The target is a bacterial DUF3870 domain-containing protein. Its site spans strands, a helix and neighboring loops, mixing charged side chains with exposed hydrophobic ones.

Target sequence: MATKRKNPLGGGKMKPAKDVIYVVGHARLPSETTAKQVYEILSLGLALDRETKRILEVSCTTLPPYGNEFIRELLLGKKIDEDFKTIGEEIRSHYICRTRNALLAALEDLLKRLREHEKRT

Starting nanobody (VHH): QVQLQESGGGLVQAGGSLRLSCAASGNISSSNTMGWYRQAPGKEREFVAAITSFGKTFYADSVKGRFTISRDNAKNTVYLQMNSLKPEDTAVYYCASFRVMYWGQGTQVTVSS

Here is the predicted structure of the unmutated complex.
Amino acid sequence: MATKRKNPLGGGKMKPAKDVIYVVGHARLPSETTAKQVYEILSLGLALDRETKRILEVSCTTLPPYGNEFIRELLLGKKIDEDFKTIGEEIRSHYICRTRNALLAALEDLLKRLREHEKRT
Amino acid sequence: QVQLQESGGGLVQAGGSLRLSCAASGNISSSNTMGWYRQAPGKEREFVAAITSFGKTFYADSVKGRFTISRDNAKNTVYLQMNSLKPEDTAVYYCASFRVMYWGQGTQVTVSS
């Protein structure tokens, strides 16, 4: 029962629903210094529709300030599994940044984690 | 804190149209994808449509060409225009904010044959 509870406090109070999942992929960035800094890991998070795997929200660490909005523009609405190759091609073609390969690797890691989760269910 | 309030549901004959509205309070417009899910009796909730803060839209295959999602960021409101309605569209329609992953209370849409 993923429906709302009754709440008279000014309309609908939303509750998290199991129809949407959040999956995170990780990748290391090349370091110009020693590998002592743990935050040299890029993390890409996606909110997905569980049934269709459609990307509903995107968050990514370690991108330049404009990069998060640009990457969201490329990814939102696509299906992470069906459109995986297209997503990769668009990133390679349109995102010219030293974080590009880490972002692509994080996408691969994310899909792997999603598929591992699906095997258990 | 986001609160979502749906309106515009009702009873309509097949082939007819309805427009759903979702008024959001709080900060939802600047970086938040909003959308609609629906739940028919005896079925799991399913995705219908979504719109990004910058206006990109996407739809479930079952509603493409018949439903149009839009938003008015000045009013913090998302709309779902539903045309060419079918009995299969009968459901409770829930507005959603995907940045905070919450649902509204739902509004009933009933399409009679």

The target's strands supply V20, D49, R54, L56 and E57, its helix E69, R72 and E73, and its loops G12 to M14, D19 and L76 to K78. Numbering is sequential along each chain, with no antibody scheme. All structures and binding effects here come from computation, and none has been measured. Each variant is built on and compared with the reference, the best design so far.

What does F58→Y + R99→M do to the starting nanobody?

Prediction: Computed binding goes down sharply. In the reference, CDR2's F58 rests against target R54, L56 and G77, while CDR3's R99 grazes target E57. The variant cannot be placed reliably, so its contacts offer no explanation.

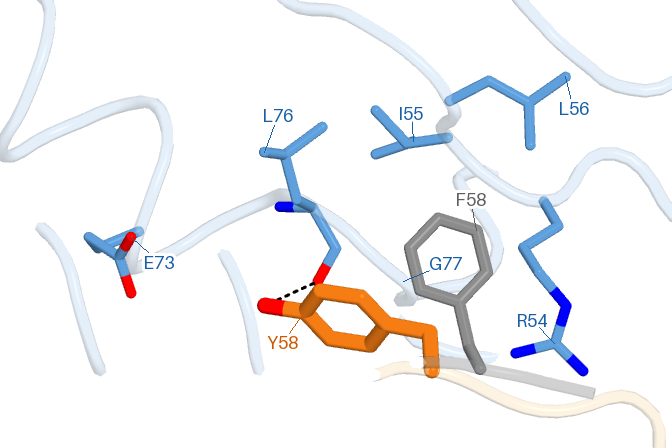
F58→Y beside target R54, L56, L76 and G77, with the old side chain gray, the new one orange and target residues blue. Only one of the repeated predictions is pictured each time, with dashes for its possible hydrogen bonds; the discussion ignores those that don't recur across predictions.

How does S31→L + F58→W fare?

Prediction: It scores below the reference. Binder S31 originally hydrogen-bonds through its backbone to target R72, and the variant's binding geometry is uncertain. Tryptophan may be too bulky for the place F58 occupies, though the leucine could also contribute.

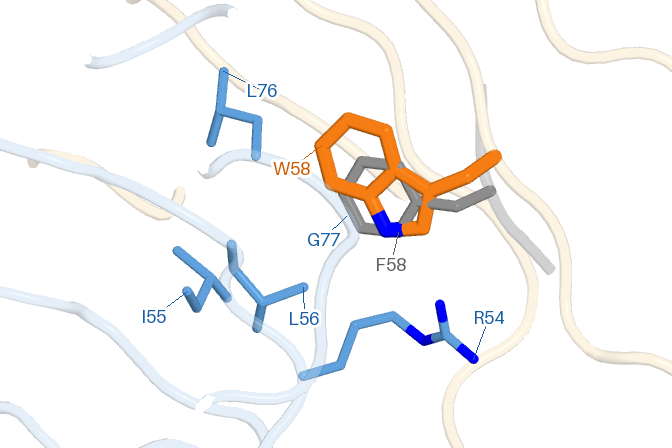
F58→W near target R54, L56, L76 and G77.

What follows from T33→Q + F58→Y?

Prediction: The variant is predicted to bind far more weakly. CDR1's T33 hydrogen-bonds to target E57 and the backbone of L56, a close fit that a longer glutamine might disrupt. No dependable pose emerges, as with the earlier tyrosine at binder position 58.

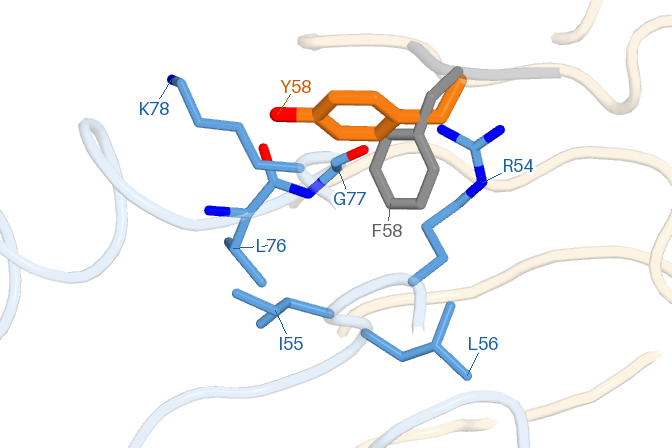
F58→Y, with the variant laid onto the reference pose, near target R54, L56, L76 and G77.

What is the effect of F54→L + V100→D?

Prediction: Computed binding goes up, and this variant becomes the reference. Binder F54 lay against target E73, whereas L54 only brushes E69. D100 lightly meets target K13, where valine had no lasting contact. The pose shifts: binder M101 gains a backbone-to-backbone hydrogen bond with target M14, and binder F98 and Y102 settle against M14 and G12 respectively. This added hold on the loop may outweigh the losses, which include binder R45's salt bridge to target D19.

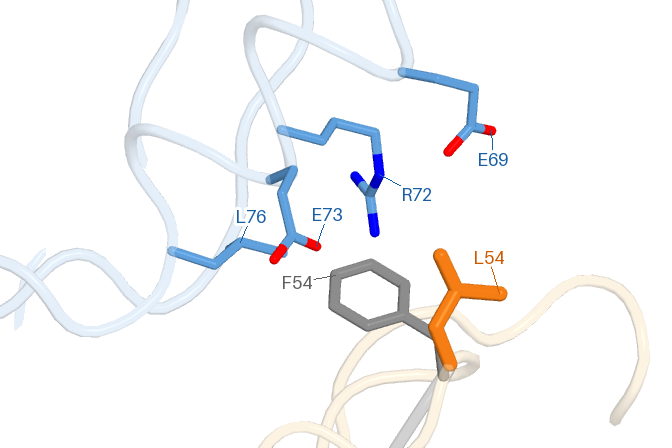
F54→L among target E69, R72, E73 and L76.

How does T52→S + M101→G compare with this reference?

Prediction: It scores above the reference, and both mutations are carried forward. Binder T52 leaned on target L76, while the smaller S52 hydrogen-bonds to target E73. G101 gives up methionine's contact with target Y22 and the backbone bond to M14. Binder K56 also gains packing against target E73 and L76. A closer fit of CDR2 to the helix is a plausible cause, but neither mutation is tested alone.

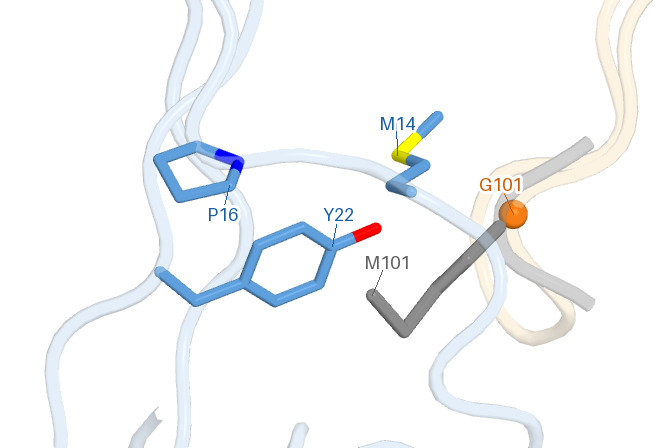
M101→G near target M14, P16 and Y22.

What happens with S29→D + S31→E in CDR1?

Prediction: Computed binding is about unchanged, so the reference stays. Binder position 29 has no stable target contact with either side chain. Position 31 skims target E57 and R72 both before and after, which suggests that the added charges are too peripheral to matter in this pose.

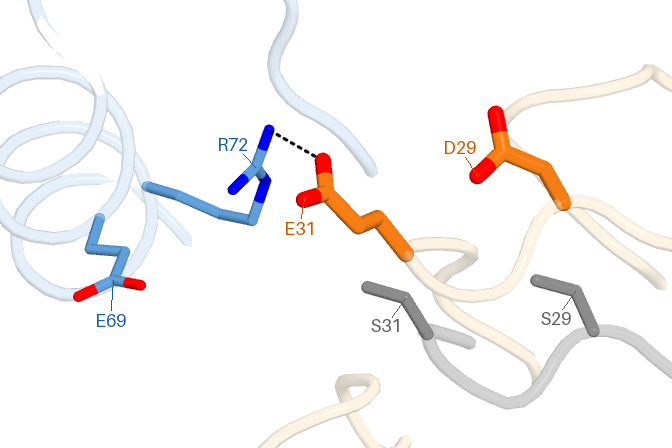
S29→D + S31→E with target E69 and R72.

Where does N32→I + F58→R leave the design?

Prediction: It scores far below the reference. Binder N32 has only glancing contact with target E57 and R72, but F58 nestles among target R54, L56, L76 and G77. Arginine would bring positive charge beside R54 and the leucines, a likely mismatch, although there is no reliable pose to confirm it.

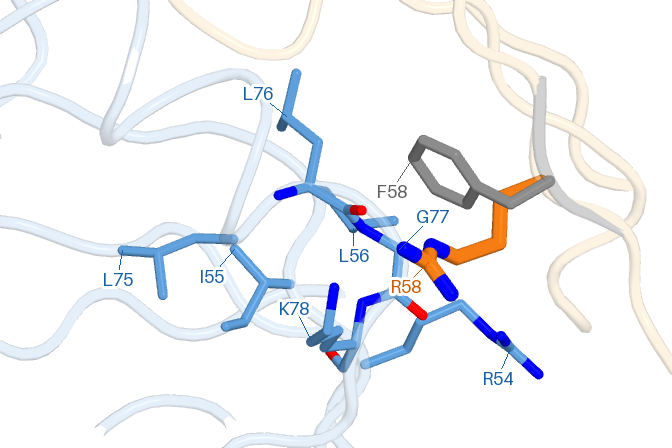
F58→R, with the variant laid onto the reference pose, near target R54, L56, L76 and K78.

What comes of F58→Y + F98→L?

Prediction: Predicted affinity falls steeply. Both binder phenylalanines touch target L56 in the reference, and the variant has no well-defined placement. Every variant with Y58 fares badly, hinting that its hydroxyl is hard to accommodate, but each also carries a second mutation.

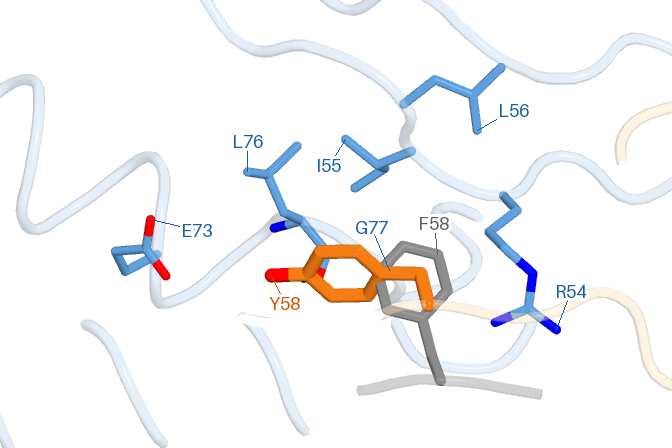
F58→Y with target R54, L56, E73, L76 and G77.

How does the interface respond to S52→E + S53→D?

Prediction: The variant is predicted to bind more weakly. Binder D53 forms a salt bridge with target R72 in place of serine's hydrogen bond. E52, however, replaces a hydrogen bond to target E73 with a nearby like charge, and binder K56 loses its packing on target E73 and L76. These costs seem to exceed the value of the salt bridges gained here and in the framework.

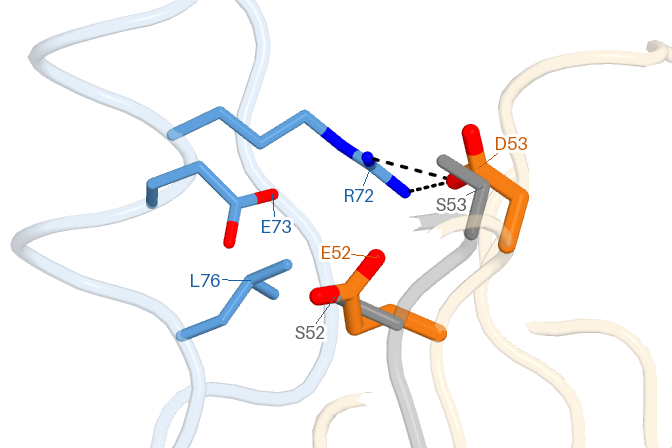
S52→E + S53→D beside target R72, E73 and L76.

What does K56→M + R99→Q change?

Prediction: Computed binding goes down. Binder M56 still lies against target E73 and L76 but lacks lysine's hydrogen bonds to their backbones. Q99 still touches target E57 but loses arginine's salt bridge to it and the hydrogen bond to target V58's backbone. Those polar bonds appear worth keeping, even though K56 and R99 sit near the like charges of target K78 and R72.

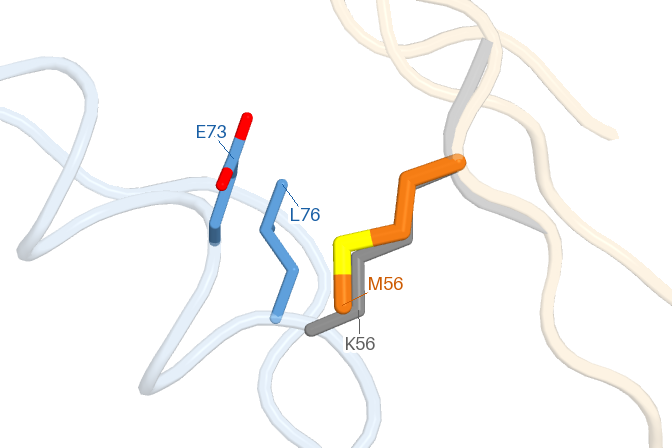
K56→M, with the old binder laid onto the new pose, beside target E73 and L76.

How does S53→Q + F58→V fare?

Prediction: Predicted affinity rises, making this the new reference. Binder Q53 only grazes target R72, to which serine was hydrogen-bonded. Binder V58 keeps contact with target L76 and G77 while releasing R54 and L56. In the framework, D61 gains a salt bridge to target R54 and R45 regains one to target D19, while binder S31 settles against target E69. The smaller valine may leave R54 room to pair with D61, though its effect cannot be separated from that of Q53.

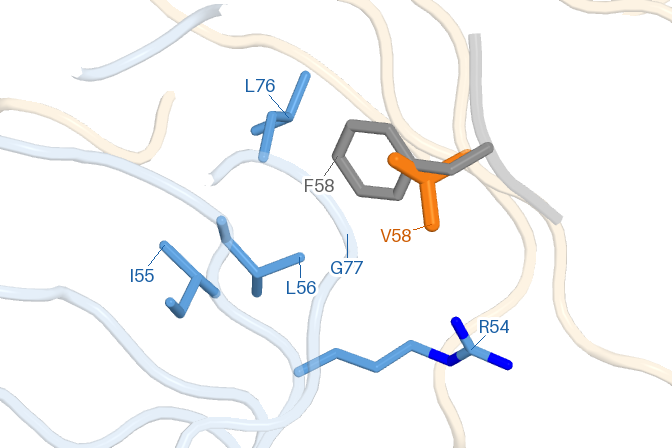
F58→V among target R54, L56, L76 and G77.

What results from K56→S + R99→F?

Prediction: This variant scores below the reference. Binder S56 hydrogen-bonds to target E73 but lacks lysine's packing on E73 and L76. F99 rests on target E57 without arginine's salt bridge or its bond to target V58, and binder S31 loses its hold on target E69. A nonpolar ring is probably a poor substitute for a cation beside glutamate.

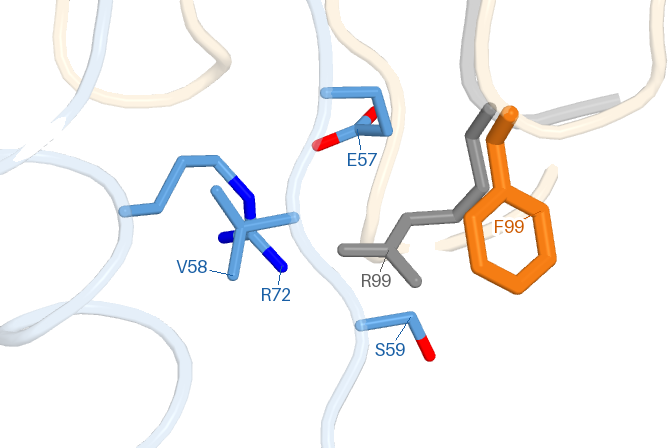
R99→F near target E57, V58, S59 and R72.

And what about S52→Q + R99→F?

Prediction: Computed binding drops a long way. F99 again forfeits arginine's polar bonds, and binder Q52 touches target L76 instead of hydrogen-bonding to E73. The pose shifts, with binder L54 and S31 losing contacts to target E73 and E69. Together with the glutamate variant, this suggests that position 52 suits a short side chain.

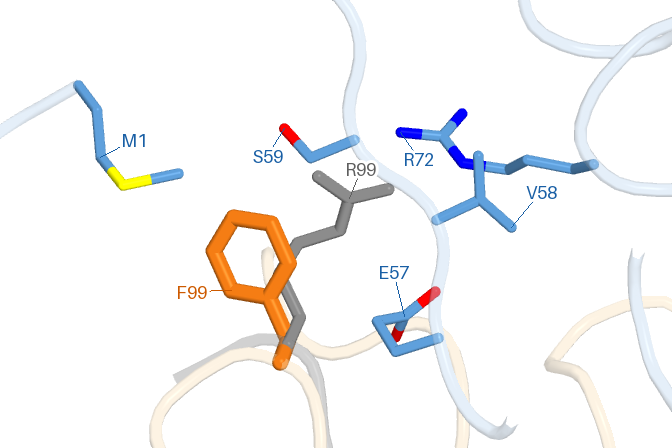
R99→F with target M1, E57, V58, S59 and R72.

What does K56→D + F98→P do?

Prediction: The design is predicted to bind much more weakly. Aspartate cannot donate binder K56's hydrogen bond to the backbone of target E73 and could repel that glutamate. Proline removes the aromatic ring covering target V20 and L56 and may distort CDR3. Both explanations are tentative because the variant's pose is unresolved.

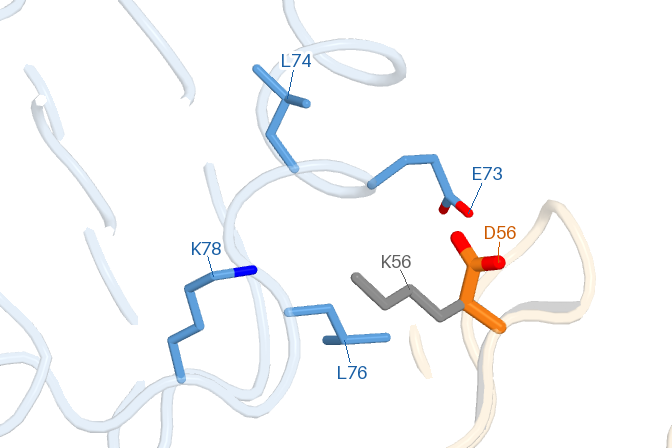
K56→D, with the variant laid onto the reference pose, near target E73, L74, L76 and K78.

How does L54→H + Y102→F compare?

Prediction: Predicted affinity falls. Binder H54 retains leucine's contact with target E73 and adds packing and a hydrogen bond to E69, while binder S31 stops packing there. F102 only skims target G12 and K13, against which tyrosine sat firmly. The looser loop contact may matter, but with gains as well as losses, the contacts do not clearly explain the result.

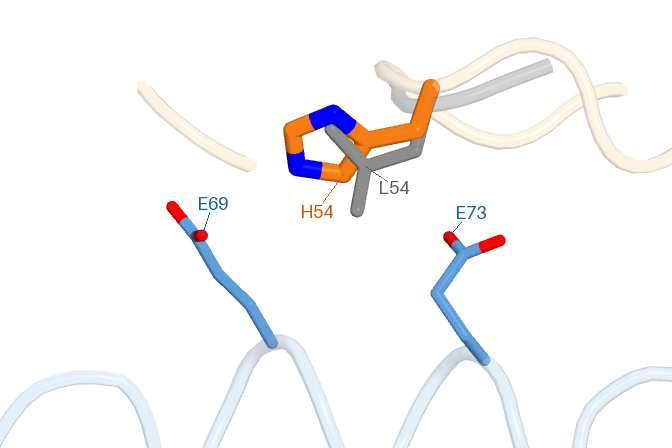
L54→H beside target E69 and E73.

What is the effect of L54→Y + F98→L?

Prediction: The variant scores far below the reference. Binder Y54 reaches target E69 as well as E73, but L98 keeps only target L56 and loses V20. Hydrogen bonds from binder R99 to target V58 and from binder S31 to target R72 also disappear. Poorer coverage of the hydrophobic patch is a reasonable inference, since every variant replacing F98 does badly.

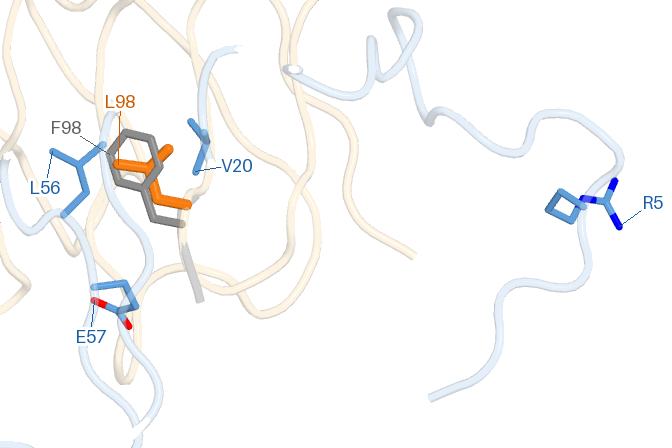
F98→L among target R5, V20, L56 and E57.

The best design overall carries T52→S + S53→Q + F54→L + F58→V + V100→D + M101→G. It is predicted to bind far more tightly than the starting nanobody, and its interface is modelled with confidence.

Final sequence: QVQLQESGGGLVQAGGSLRLSCAASGNISSSNTMGWYRQAPGKEREFVAAISQLGKTVYADSVKGRFTISRDNAKNTVYLQMNSLKPEDTAVYYCASFRDGYWGQGTQVTVSS

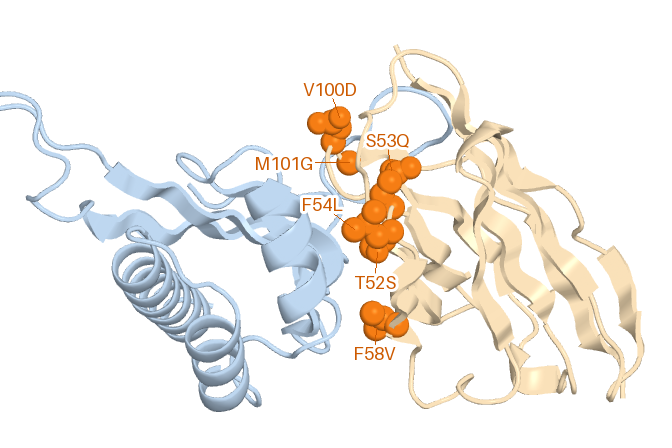
The whole final complex, with the target pale blue, the binder pale orange and side chains that differ from the start as orange spheres.

The predictions favor a binder that covers the target's hydrophobic V20 and L56 and pairs with the charges around them. Binder F98, Y37, F47 and W103 provide that cover, and T33 and R99 bond to target E57 and the neighboring backbone. Framework R45 and D61 form salt bridges with target D19 and R54, and binder Y102 lies against the target's G12–K13 loop. The framework roles rest on modelled contacts alone, and because mutations come in pairs, each preference at a single position is an inference.

Facing target E73, L76 and G77, the favored CDR2 has a small hydrogen-bonding serine at 52, leucine at 54, lysine at 56 and a compact hydrophobic valine at 58. In CDR3, the predictions favor keeping phenylalanine at 98 and arginine at 99. They disfavor long side chains at 52, acidic residues at 52 or 56, tyrosine, tryptophan or arginine at 58, and loss of the aromatic ring at 98 or the positive charge at 56 or 99.